# A nanobody against a Herpetosiphon response regulator receiver protein

Target, the response regulator receiver protein: MSTIVAYVPDLMFGVRVRDVLQQLGYQALVADSLAAAQQALAPDLALLIVDLRGETTATSALVKAAKALDPNLPVLAFGSHVDVERQKAAREAGCDKVVANSKFSSDLPGLIATLVRQPSAS

Starting nanobody (VHH), numbered sequentially along its chain: EVQLVESGGGLVQPGGSLTLSCAASGSTSAISLTAWYRQAPGKKRELVAGITSADKIGYMDSVKGRFTISRDNAKNSVYLQMNSLRAEDTAVYYCAANTTRRRANLNYWGQGTLVTVSS

All structures and binding effects described here came from computation rather than measurement.

## CDR3 and CDR1 along the target's strand and helix

N105->S, in CDR3, made a far better predicted binder and was carried forward. The asparagine had rested against target Q22 and hydrogen-bonded to the backbone of target A28. Serine gave up the Q22 contact, kept the A28 bond in this model and added a backbone hydrogen bond to target Q27. The smaller side chain probably let the loop settle closer to this strand.

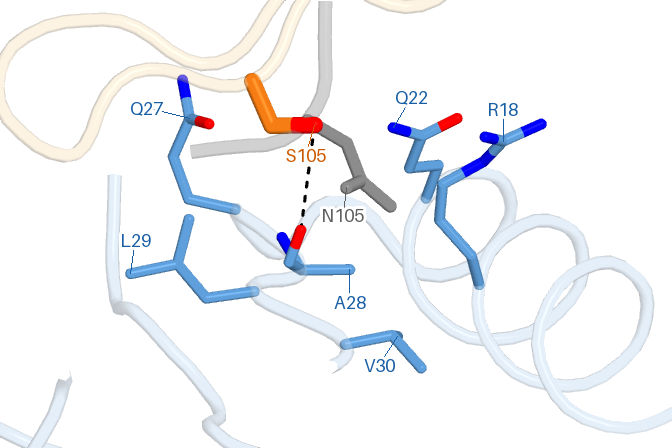
N105->S near target Q22, Q27 and A28, with the old side chain gray, the new one orange and target residues blue. The close-ups each come from a single predicted structure, whose polar contacts are dashed; the discussion ignores those that don't recur across predictions.

L33->F + I57->V gave a far poorer predicted binder than the best design so far. In CDR1, phenylalanine pressed against target L11 and V15, which leucine had only grazed, while CDR2 position 57 stayed at the edge of L11. Binder K56 lost its salt bridge to target D32, and binder N98 its contact with target R18. The ring may have crowded the interface, though the mutations were not separated.

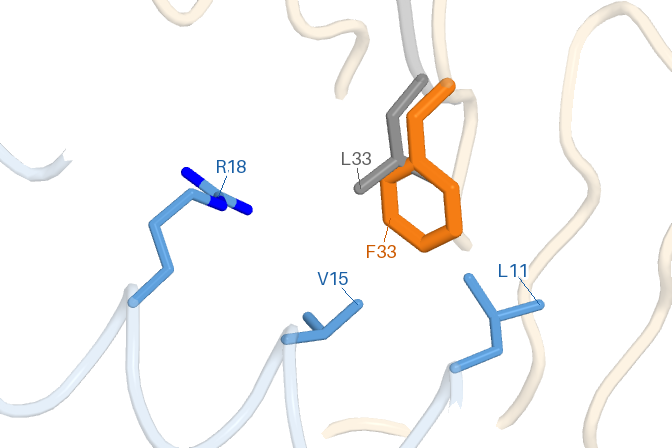
L33->F beside target L11, V15 and R18.

With R103->K, the design was a much poorer predicted binder. The CDR3 arginine had lain against target L29 and hydrogen-bonded to the backbone of target A40. Lysine only brushed target T3 and L29, and the bond from binder S105 to target Q27 disappeared. Charge alone was apparently no substitute for arginine's reach and flat, hydrogen-bonding tip.

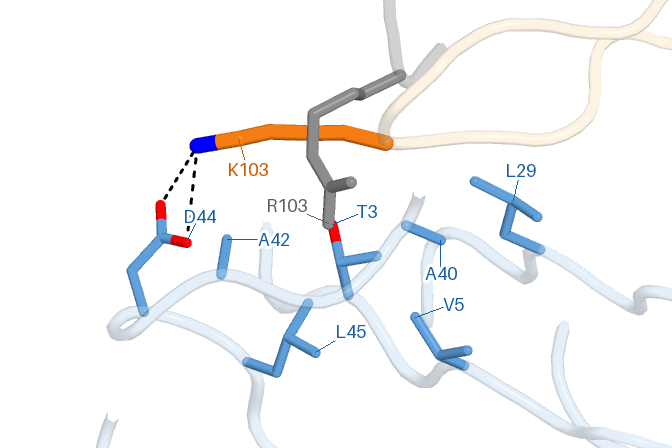
R103->K among target T3, L29 and A40.

T100->V + A104->I produced a better predicted binder, and both mutations joined S105 in the best design so far. Before and after, these CDR3 positions made only glancing contact, 100 with target L29 and 104 with target Q27. The contacts did not explain the gain, and neither mutation could be credited alone.

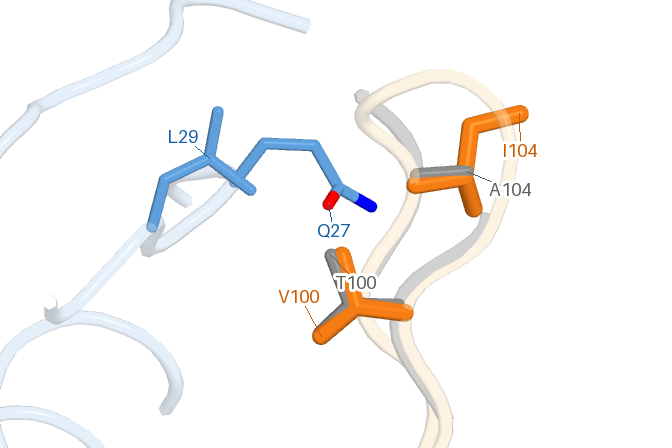
T100->V + A104->I near target Q27 and L29.

## CDR3 around target R18, Q22 and L29

A far poorer predicted binder came from S105->H. Histidine leaned on target A28 and L29 and hydrogen-bonded to the A28 backbone, but lacked serine's backbone bond to target Q27. As with asparagine, a larger side chain seemed to hold the loop away from that bond.

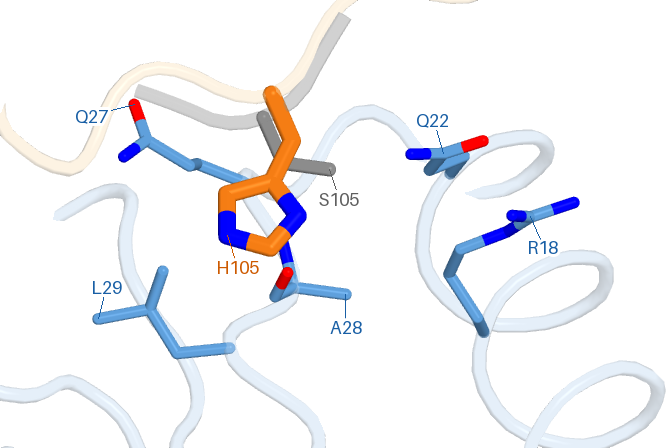
S105->H beside target Q27, A28 and L29.

N107->E left the nanobody a much poorer predicted binder. Asparagine had hydrogen-bonded to target Q22, whereas glutamate found no stable partner. The binder shifted, bringing its I104 onto target V15, R18 and V30 but parting its K56 from target L11 and D32, and its N98 from R18. A neutral amide can both donate and accept hydrogen bonds, which may have suited this site better than a carboxylate.

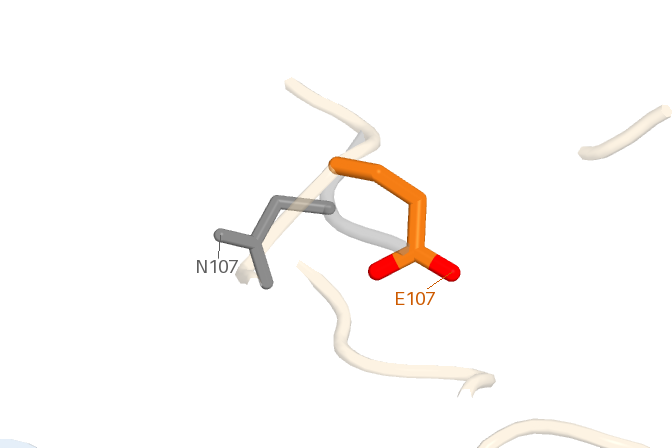
N107->E, with the old binder laid onto the new pose and no target residue close enough to draw.

The design carrying N98->Y + S105->F was a far poorer predicted binder. Tyrosine kept the contact with target R18 and added a hydrogen bond to target D19. Phenylalanine lay against target A28 and L29, without the backbone bond to target Q27. The resemblance to histidine made position 105 the likelier cause, although tyrosine was never tested alone.

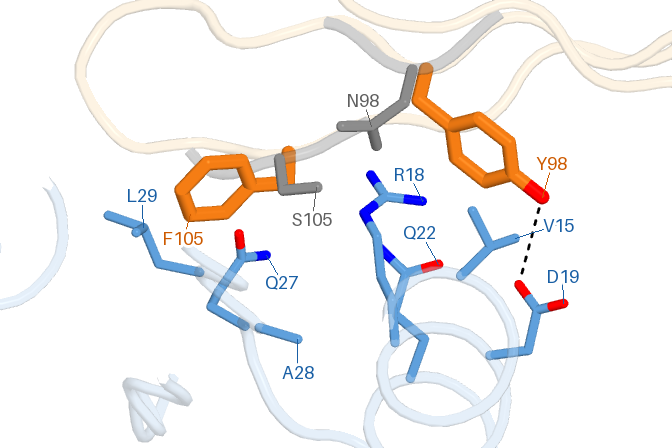
N98->Y + S105->F with target R18, D19, Q27, A28 and L29.

R103->Y resulted in a much poorer predicted binder. Tyrosine spread beyond arginine's footprint, covering target L29, V30, A31, A36 and A40 and hydrogen-bonding to the backbones of the last two. The nanobody moved and picked up other contacts, but its K56, N98 and S105 lost their links to target D32, R18 and Q27, respectively. The wider patch apparently did not repay those losses.

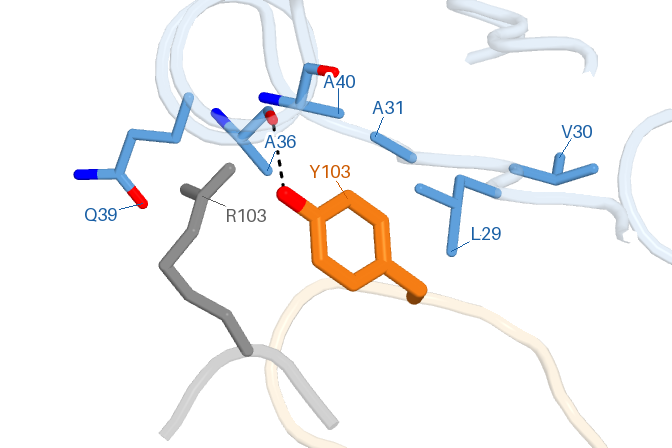
R103->Y near target L29, A31, A36 and A40, with the old binder laid onto the new pose.

## CDR2 and CDR1 around target L11

After I57->T, the design was about as good a predicted binder as the best design so far, and isoleucine stayed. Both side chains merely skimmed target L11, which probably explained why a polar replacement mattered so little.

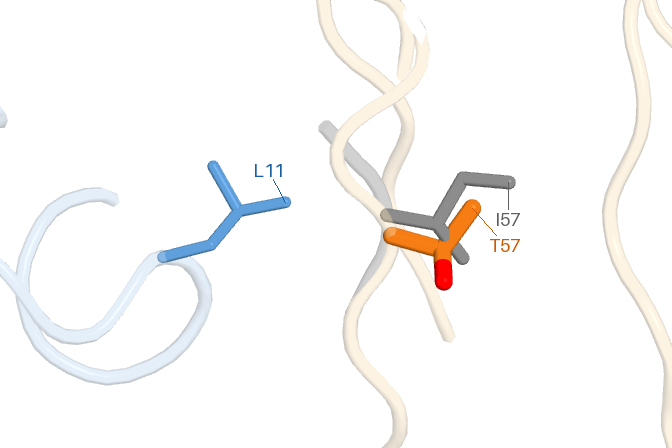
I57->T beside target L11.

L33->F + I51->T made a poorer predicted binder. Leucine had rested on target V15 in the best design so far, and phenylalanine extended that contact to target R18, which also gained a hydrogen bond from binder N107. Threonine lightly touched target L11, where isoleucine had made no lasting contact. These additions did not explain the decline. Both designs containing F33 fell behind, but each carried a second mutation.

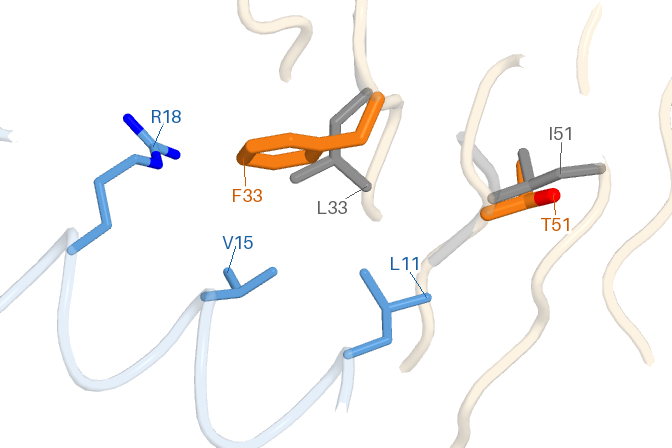
L33->F + I51->T with target L11, V15 and R18.

G58->R turned the design into a far poorer predicted binder. Glycine had sat just within reach of target L11 and M12, and the variant could not be placed reliably on the target. There may have been no room for a long, charged side chain beside that hydrophobic surface.

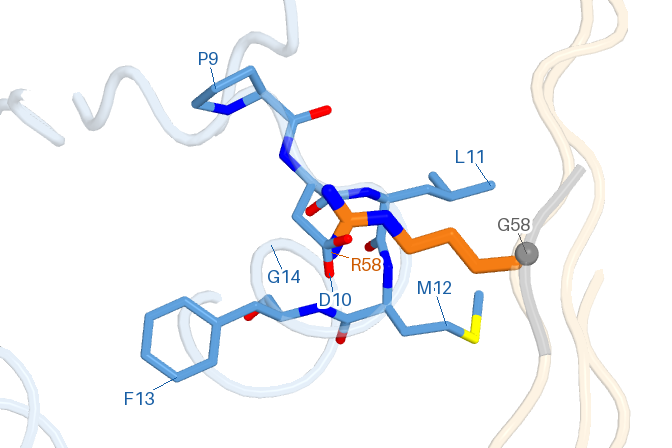
G58->R near target L11 and M12, with the variant laid onto the earlier design's pose.

K56->A + I104->N yielded a much poorer predicted binder, and its position on the target was uncertain. The CDR2 lysine had hydrogen-bonded to the backbone of target P9, lain along target L11 and formed the salt bridge with target D32. Alanine lacked the length and charge to do this, which plausibly mattered more than changing I104's slight contact with target Q27, though neither effect was isolated.

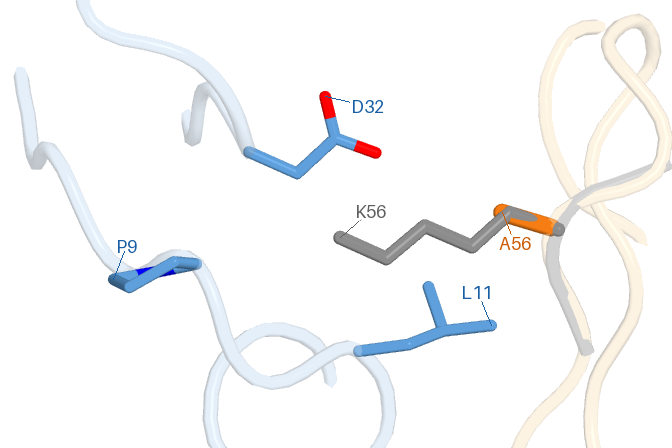
K56->A near target P9, L11 and D32, with the variant laid onto the earlier design's pose.

## The polar contacts of CDR3 and CDR2

With R103->L, the nanobody became a far poorer predicted binder. Leucine contacted target L29 and A31, but its side chain could not hydrogen-bond to target A40. In the shifted complex, binder R102 reached target Q39 and binder I104 met target G14 and V15, while the same links to target D32, R18 and Q27 broke as with tyrosine. Hydrophobic contact alone seemed unable to hold the loop in place.

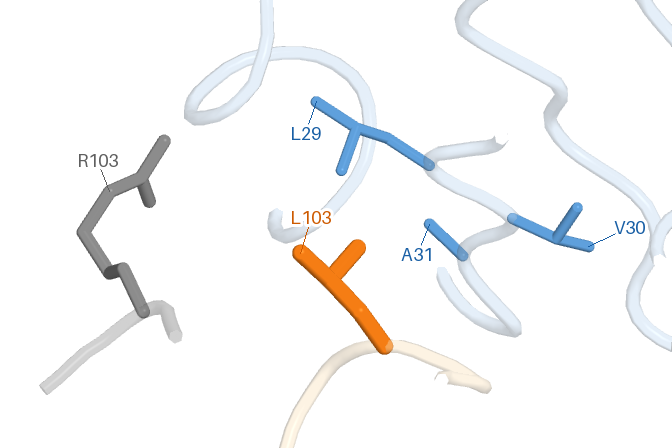
R103->L near target L29, V30 and A31, with the old binder laid onto the new pose.

A much poorer predicted binder followed from N107->D. Although close to asparagine in size, aspartate lost the bond to target Q22 and found no steady replacement. The nanobody shifted, gaining contacts through its R102 and I104 while its K56 left target P9, L11 and D32. Together with the glutamate result, this pointed to negative charge or the missing amide donor, rather than length.

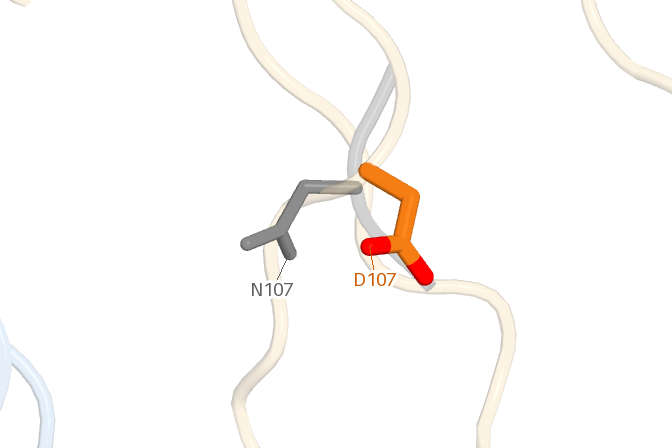
N107->D, with the old binder laid onto the new pose and no target residue near enough to show.

K56->S + N98->D gave a far poorer predicted binder. Serine only grazed target L11 and lost lysine's bonds to target P9 and D32. Aspartate turned the contact with target R18 into a salt bridge, which looked favorable but did not rescue the pair. Shortening K56 was the likelier cause, although an unfavorable effect of D98 could not be excluded.

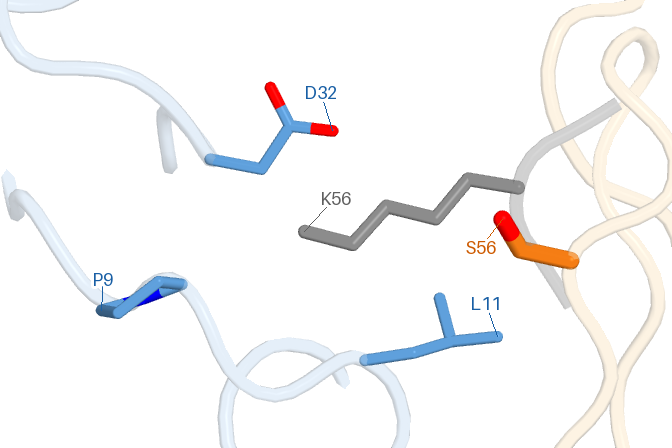
K56->S beside target P9, L11 and D32.

## The whole interface

The best design overall carried T100->V + A104->I + N105->S. It was a far better predicted binder than the start, with a confidently modelled interface.

Its sequence: EVQLVESGGGLVQPGGSLTLSCAASGSTSAISLTAWYRQAPGKKRELVAGITSADKIGYMDSVKGRFTISRDNAKNSVYLQMNSLRAEDTAVYYCAANTVRRRISLNYWGQGTLVTVSS

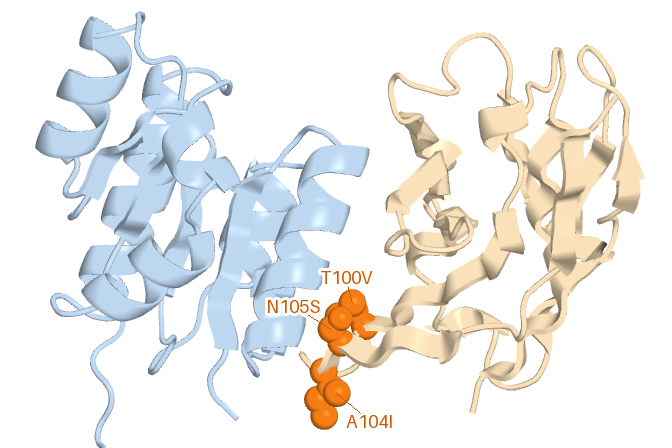
The final complex, with the target pale blue, the binder pale orange and the side chains that differ from the start as orange spheres.

In the model, binder L33, L47, T52 and M60 covered the target's hydrophobic helical patch of L11, M12 and V15. Beside it, binder Y37 hydrogen-bonded to target D19 and binder N98 rested on target R18. None of these binder positions was mutated alone.

The predictions favored specific polar anchors around that patch. In CDR3, these were arginine at 103 to span target L29 and reach the A40 backbone, a small serine at 105 to allow the backbone bond to target Q27, and neutral asparagine at 107 facing target Q22. On evidence from paired mutations, they also favored a long, positive lysine at binder 56 to link target P9, L11 and D32, and hydrophobic V100 and I104 together in CDR3. Binder position 57 accepted either isoleucine or threonine.

On the binder, the predictions argued against rings at 105, acids at 107, arginine at 58, replacing R103 even with lysine and, less certainly, phenylalanine at 33. Overall, they favored keeping the CDR2 and CDR3 anchors engaged together over gaining new contacts at their expense.